The starting design is a 72-residue minibinder that lays its second and third helices, and the loop between them, against a mostly helical face of a DRTGG domain protein from candidate-phylum bacteria.

Target sequence: MNKFTVETVKNLIPCKECYVVEPERCVSSICASDLMSEVLIIAQKDGIIVTNLLNIQTIRTAEMVEASAIVFVRGKKPTKEMVELAKKSGISIYVTDKGMFETCGMLYEKGLSMLI

Starting binder sequence: GVEALEAFVERVAPNADEETLEDLFRLVHRGLVAAMEEAGGSAKMADEDVRSFKDMTRYLHERLAEVRAANQ

Structure prediction before any mutation:
């Protein structure tokens, strides 16, 4: 079985590391949504959140579900304030130029899925 | 406030079905947004409030998992 950690996310999708913390932290599932109330319901602890919603509320939502990482799609870069909050919250941030469908497809092919 | 939301969640969640638990998550999300706005931004929320929202979220996840397992 492949084990995925925050450190290995860069090998799962073509992405840039905006901020990486706790490189050994597990990454076991994916939640792809632009609706943060849905993220609260669906996301699992130690998961990746994949989203278009470039907003500081996204960081707080990720913190509430104890996500390991966020991937922002379509080349959107987080603000300095968002990165600072992610640092405080222990959440890694990646950015990919790929869209939502391709990003989710690549992650799924590598063995990440949502267990709902 | 946050304390009232916690009390409501604690009162309703033990006997809630899946749909009600999902509605509670939506309520918690609205509460989180309101708390961020009252603080003047997400980064300015008091640590106590942040912990309360994390605790509520974890509790609701545990309840949802229990209900889903029972519905297999």
């Amino acid at each position: 079985m492949n084990k995925f950690t925050v450190e290995t996310v860069k090998n799962l999708i073509p992405c840039k590391e905006c901020y990486v913390v706790e490189p050994e932290r597990c990454v076991s599932s994916i939640c792809a949504s632009d609706l943060m109330s849905e993220v609260l319901i669906i996301a699992q602890k130690d998961g990746i959140i994949v989203t278009n919603l470039l907003n500081i509320q996204t960081i707080r939502t990720a913190e509430m579900v104890e996500a390991s990482a966020i991937v922002f799609v379509r080349g959107k870069k987080p603000t300095k304030e968002m990165v600072e909050l992610a640092k405080k919250s222990g959440i890694s941030i990646y950015v990919t130029d790929k869209g939502m469908f391709e990003t989710c497809g690549m992650l799924y092919e590598k063995g990440l899925s949502m267990l709902i | 406030g946050v304390e009232a939301l916690e009390a409501f969640v604690e009162r309703v969640a033990p006997n809630a079905d899946e749909e009600t638990l999902e509605d509670l998550f939506r309520l918690v999300h609205r509460g989180l947004v309101a708390a961020m706005e009252e603080a003047g931004g997400s980064a300015k929320m008091a640590d106590e409030d942040v912990r309360s929202f994390k605790d509520m979220t974890r509790y609701l996840h545990e309840r949802l998992a229990e209900v889903r397992a029972a519905n297999q």

On the binder's helix 2, E22, F25 and H29 cover a largely hydrophobic patch formed by target M36, S37, L40 and I41, while the binder's own M36 lies against target Q57 and R60. Binder loop residues S42 and M45 meet the target around I56 and R60. From helix 3, F53, K54 and T57 surround target M64, H61 hydrogen-bonds to the backbone of target L40, and D47 and R58 form salt bridges with target K88 and E66, respectively.

Each variant is made from the working design, the best so far, and compared with it. All structures and binding effects here are computed estimates that only experiments could confirm.

The first variant, R58K, changes the helix 3 arginine that pairs with target E66. The calculation strongly disfavors it, and the binder can no longer be placed reliably on the target. Lysine keeps the positive charge, so the pairing may depend on arginine's longer reach or on its flat guanidinium group, which is well shaped to meet a carboxylate.

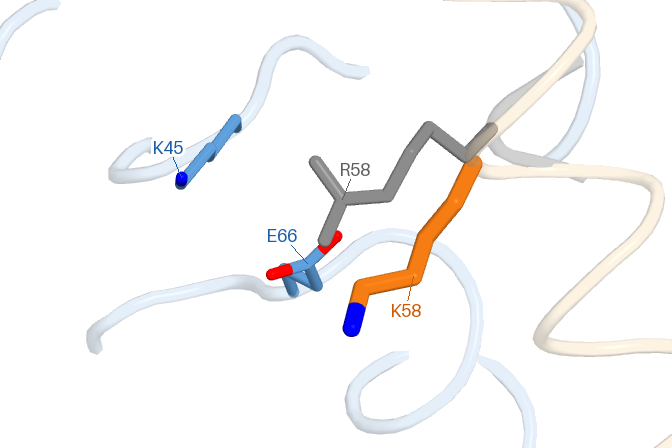
R58K is shown near target K45 and E66, with the old side chain in gray, the new one in orange and target residues in blue. In every panel, a dashed line is a polar contact in that particular model; the description keeps to bonds found in a majority of the models.

F25T replaces the helix 2 phenylalanine that rests against target L40 and I41. This variant is heavily disfavored and yields no dependable model of the complex. Threonine is probably too short and polar to cover these hydrophobic side chains, and its branching next to the backbone suits a helix poorly.

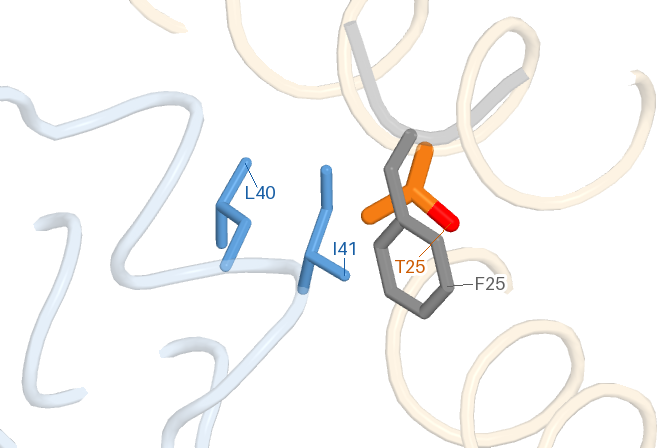
F25T is laid onto the earlier design's pose, beside target L40 and I41.

F25E+V33L+H61E alters the same phenylalanine, a valine that grazes target Q57, and the histidine that contacts target V65 and the L40 backbone. The combination falls far behind the starting design, and its binding mode is uncertain. Negative charges would plausibly be unwelcome beside a hydrophobic patch and backbone carbonyls, but the effects of the individual mutations cannot be separated.

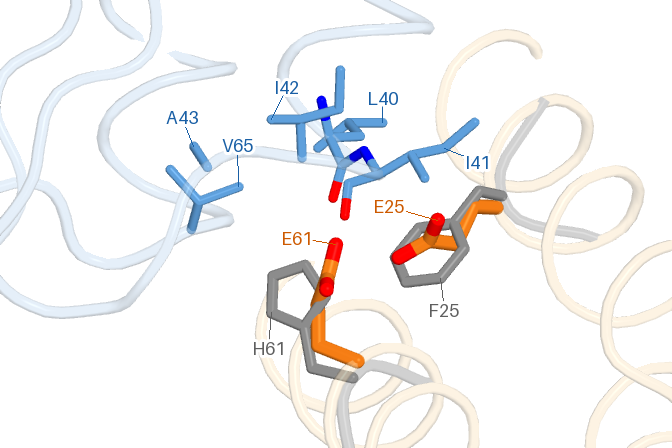
H61E and F25E are laid onto the earlier design's pose, with target L40, I41, I42, A43 and V65.

In H29S+L32Q+R68K, the histidine being replaced sits against target M36, S37 and L40. Binder L32 only brushes target T61 and M64, as R68 does target I116. The calculation disfavors the set by a wide margin and settles on no clear arrangement. Shrinking H29 and making L32 polar may strip cover from the target's hydrophobic surface, though R68K could also contribute.

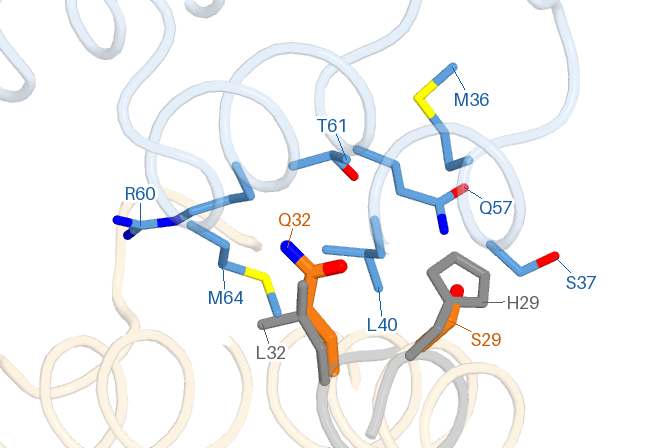
H29S and L32Q appear with target M36, S37, L40, Q57, R60, T61 and M64.

S42Q lengthens a loop serine that touches target I56 and makes a backbone hydrogen bond with target R60. It is disfavored, though less severely than the preceding variants. Q42 still meets I56, but the backbone bond to R60 now comes from binder A43. That shift suggests the loop has to adjust to accommodate the larger side chain.

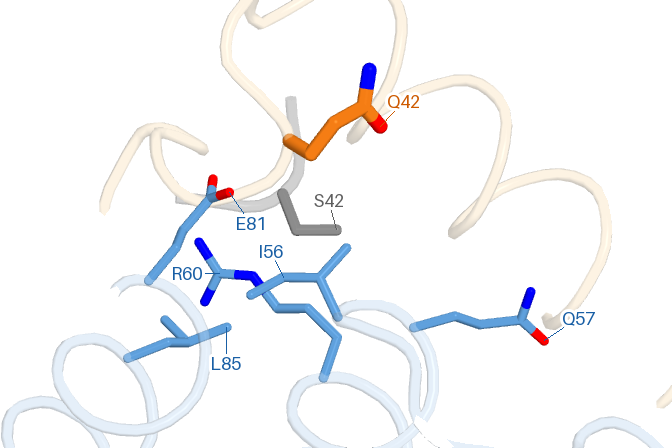
S42Q is drawn among target I56, Q57, R60, E81 and L85.

A43K+M45I+F53Y spans the loop and helix 3. Binder A43 lightly touches target R60, E81, L85 and K88, M45 leans on target R60, and F53 lies against target M64. The variant is strongly disfavored, with no trustworthy placement to inspect. A lysine near R60 and K88 might be repelled, but the reshaped side chains at 45 and 53 could matter as much.

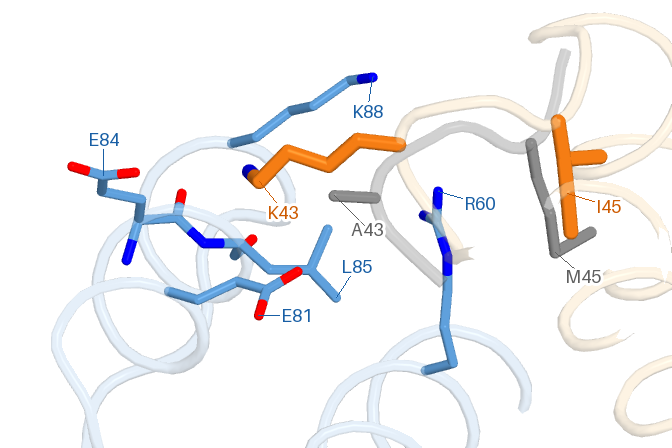
A43K and M45I are laid onto the earlier design's pose, near target R60, E81, E84, L85 and K88.

H61Y changes only the histidine that bonds to the target's L40 backbone and contacts V65. The calculation sharply disfavors tyrosine and gives no convincing complex. Tyrosine can donate a hydrogen bond, but its larger, rigid ring probably holds the donor in an unsuitable place.

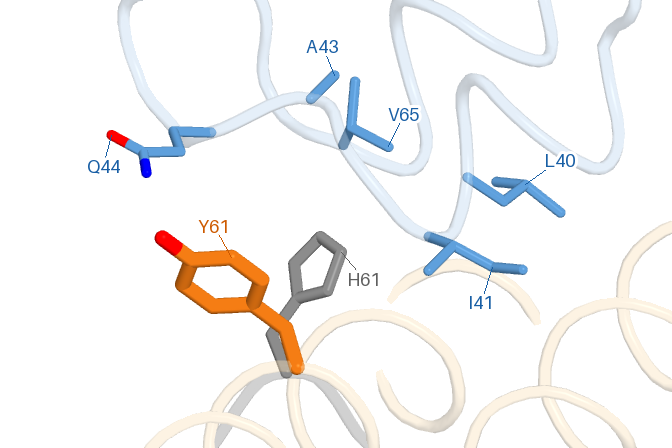
H61Y is laid onto the earlier design's pose, with target L40, I41, A43, Q44 and V65.

H61K exchanges that same histidine, with its bond to target L40, for lysine. This mutation is favored, and the variant becomes the working design. K61 retains the V65 contact and hydrogen-bonds to the backbone of target L40, I41 and A43. Carbonyl oxygens at the end of a helix often lack partners within the chain, and a flexible side chain tipped with a positive charge seems well suited to cap them.

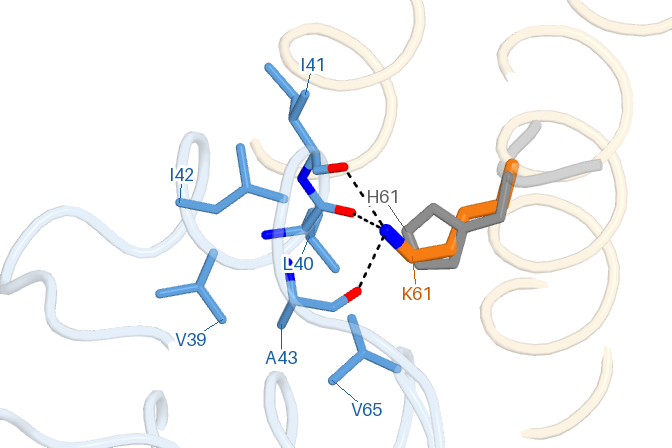
H61K is shown with target V39, L40, I41, I42, A43 and V65.

With K61 in place, F25L substitutes leucine for the ring lying on target L40 and I41. The calculation favors the change, so it is carried forward too. Leucine contacts both residues, and neighboring binder R26 gains a salt bridge with target E38. Unlike threonine, leucine is fully hydrophobic and comfortable in a helix, and being smaller than phenylalanine it may let R26 approach its partner.

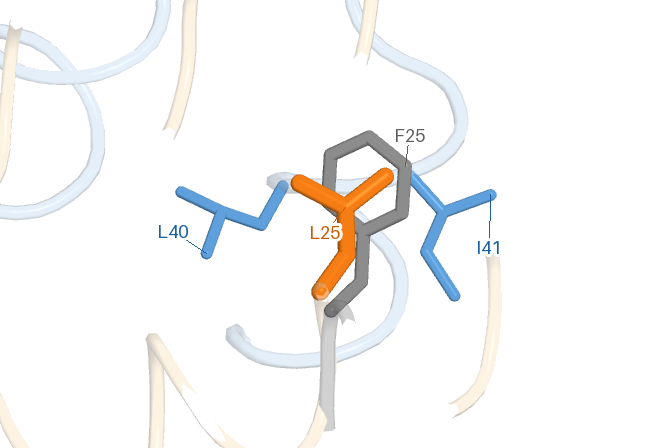
F25L is drawn beside target L40 and I41.

V50E puts a charge on helix 3, where valine makes only glancing contact with target R60, E63 and M64. It is strongly disfavored. E50 lies against R60 and forms salt bridges with target R60 and K88, and binder A43 gains contact with target E81. However, the new carboxylate is close to the target's negative E63, and the bridge from binder R26 to target E38 is lost. Repulsion and the cost of shedding water from a charged group may outweigh the new pairings.

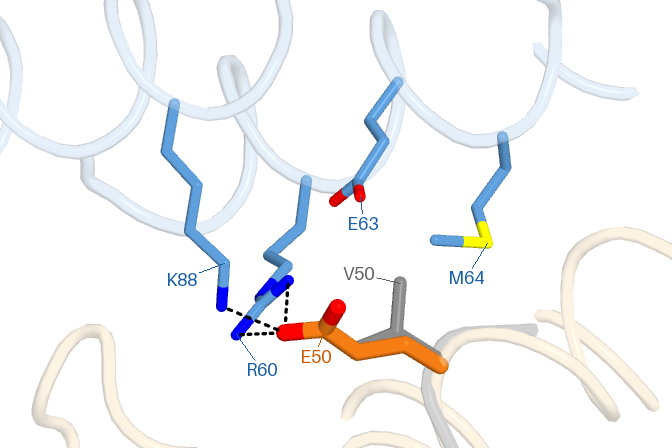
V50E appears with target R60, E63, M64 and K88.

V33L+M36A+S42A changes the binder valine that skims target Q57, the methionine lying on target Q57 and R60, and the serine that meets target I56 and R60. Together these are favored, and they join H61K and F25L in the working design. L33 now rests against Q57, which A36 scarcely reaches. A42 contacts I56 and Q57 while keeping the backbone bond to R60.

Elsewhere, binder L32, A43 and V50 settle against target M64, E81 and R60, respectively, while binder H29 loses a hydrogen bond to Q57 and F53 eases away from M64. Moving bulk from position 36 to 33 may let the helix and loop seat more closely, but no single mutation can be credited.

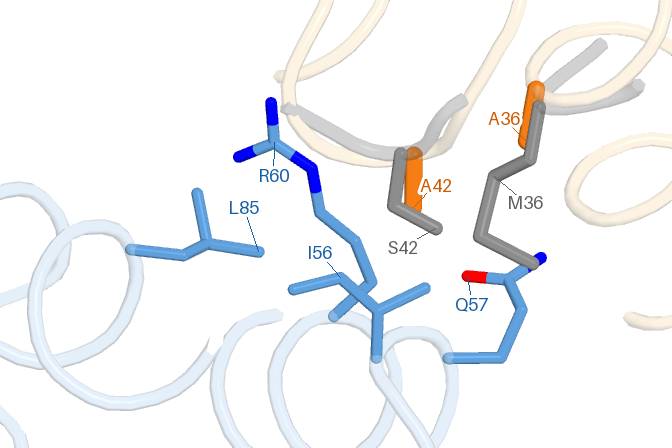
S42A and M36A are shown with target I56, Q57, R60 and L85.

L33I swaps the newly placed leucine, which contacts target Q57, for its isomer. The calculation is essentially indifferent, and the working design keeps leucine. Isoleucine makes the same contact, suggesting that the exact branching matters little here.

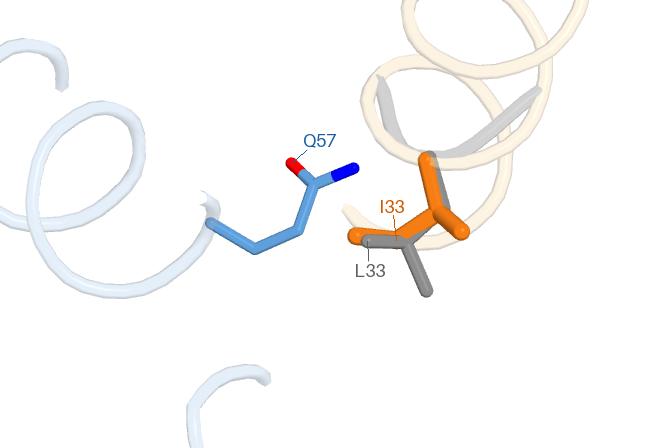
L33I is drawn next to target Q57.

V50Q introduces a neutral polar side chain where valine now rests on target R60. The variant is heavily disfavored. Q50 contacts target R60 and E63, hydrogen-bonding to E63 and to the R60 backbone, while binder L25 and T57 gain contact with target L40. These additions do not explain the result. Since glutamate fared poorly too, the site may prefer a compact nonpolar residue to a longer polar one, charged or not.

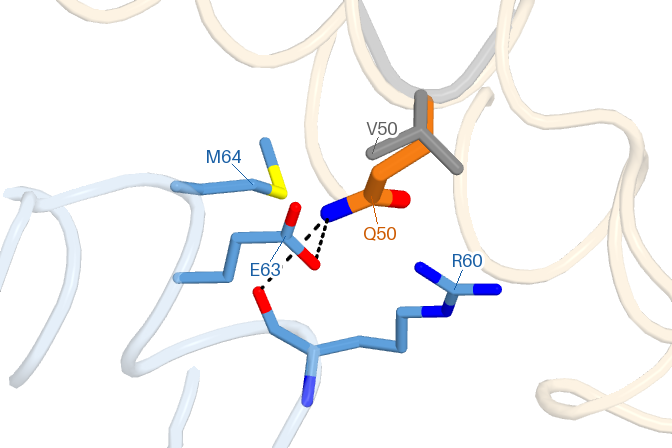
V50Q appears beside target R60, E63 and M64.

R26F+F53Y+R58Q replaces binder R26, which pairs with target E38 and lies along I41, and R58, which pairs with target E66. It also adds a hydroxyl to F53, now at the fringe of target M64. The calculation puts this variant far below the working design. F26 contacts target S37 and I41, Y53 stays marginal, and Q58 touches E66 and bonds to the M64 backbone.

Both arginine salt bridges are gone, although binder K54 picks one up with E66. Binder L25, H29 and L32 also lose contact with target I41, S37 and R60, respectively. Losing the arginines is a likely cause, though this variant isolates neither.

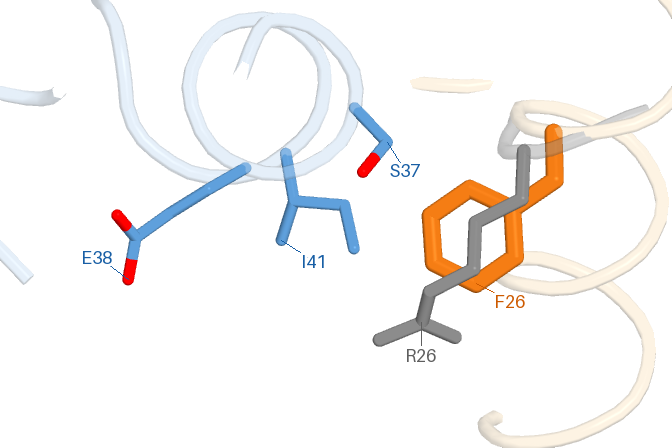
R26F is shown with target S37, E38 and I41.

V50Y places an aromatic ring where valine meets target R60. It is strongly disfavored, and no reliable bound structure emerges. Tyrosine is probably too large for this spot, consistent with the results for the other long replacements.

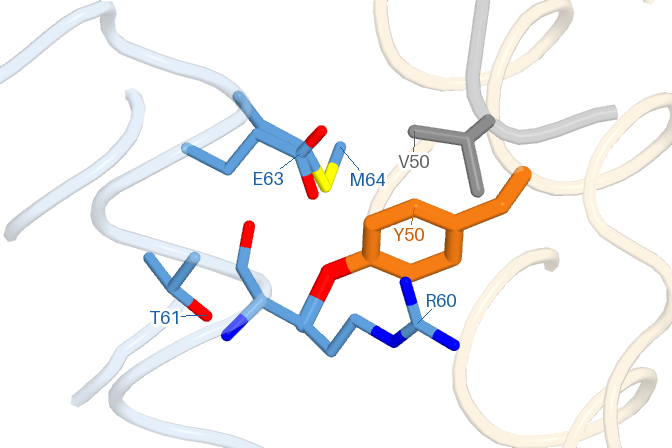
V50Y is drawn among target R60, T61, E63 and M64.

L25V+V50A+K54Y changes the leucine on target I41, the valine on target R60 and the lysine lying across target M64 and E66. The calculation disfavors it by a large margin and leaves the binder's position unresolved. The shorter residues at 25 and 50 may leave gaps, and tyrosine removes a positive charge near E66, but their shares of the loss are unknown.

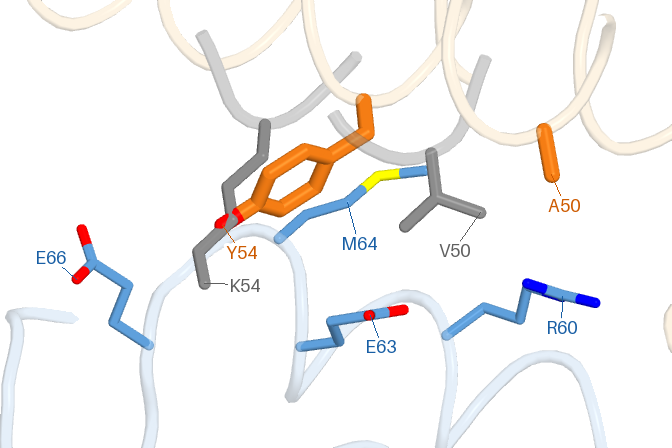
K54Y and V50A appear with target R60, E63, M64 and E66.

The best design overall carries F25L+V33L+M36A+S42A+H61K. It is strongly favored over the starting design, and its interface is predicted with confidence.

Final binder sequence: GVEALEAFVERVAPNADEETLEDLLRLVHRGLLAAAEEAGGAAKMADEDVRSFKDMTRYLKERLAEVRAANQ

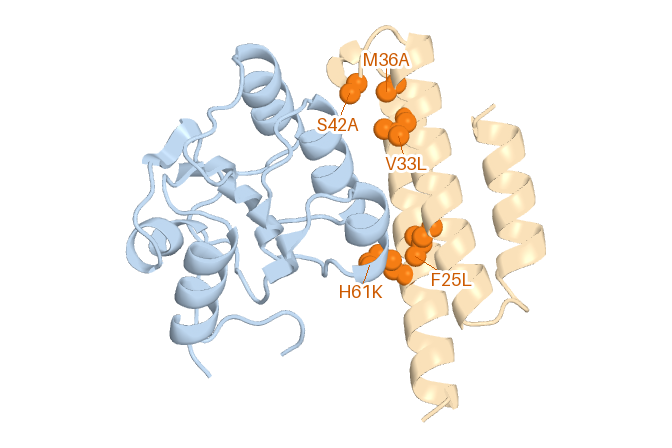
The whole final complex is shown with the target in pale blue, the binder in pale orange and the side chains that differ from the start as orange spheres.

Against this target, the predictions favor a hydrophobic center bordered by well-placed charges. Binder E22, L25, R26 and H29 cover the patch around target L40 and I41, with leucine preferred to phenylalanine or threonine at 25. Binder L32, K54 and T57 enclose target M64. Around them, R26, D47 and R58 pair with target E38, K88 and E66, respectively. The positive side chains are specific to their sites: arginine is preferred to lysine at 58, while lysine is the best residue tried at 61, where it reaches the target backbone at L40, I41 and A43.

Near target I56, Q57 and R60, the predictions favor nonpolar residues of modest size: valine at binder position 50, and leucine or isoleucine at 33 in combination with alanines at 36 and 42. They argue against a short polar residue at 25, glutamine at 42, tyrosine at 61, and long polar or aromatic side chains at 50, even where a replacement adds hydrogen bonds or salt bridges in the model.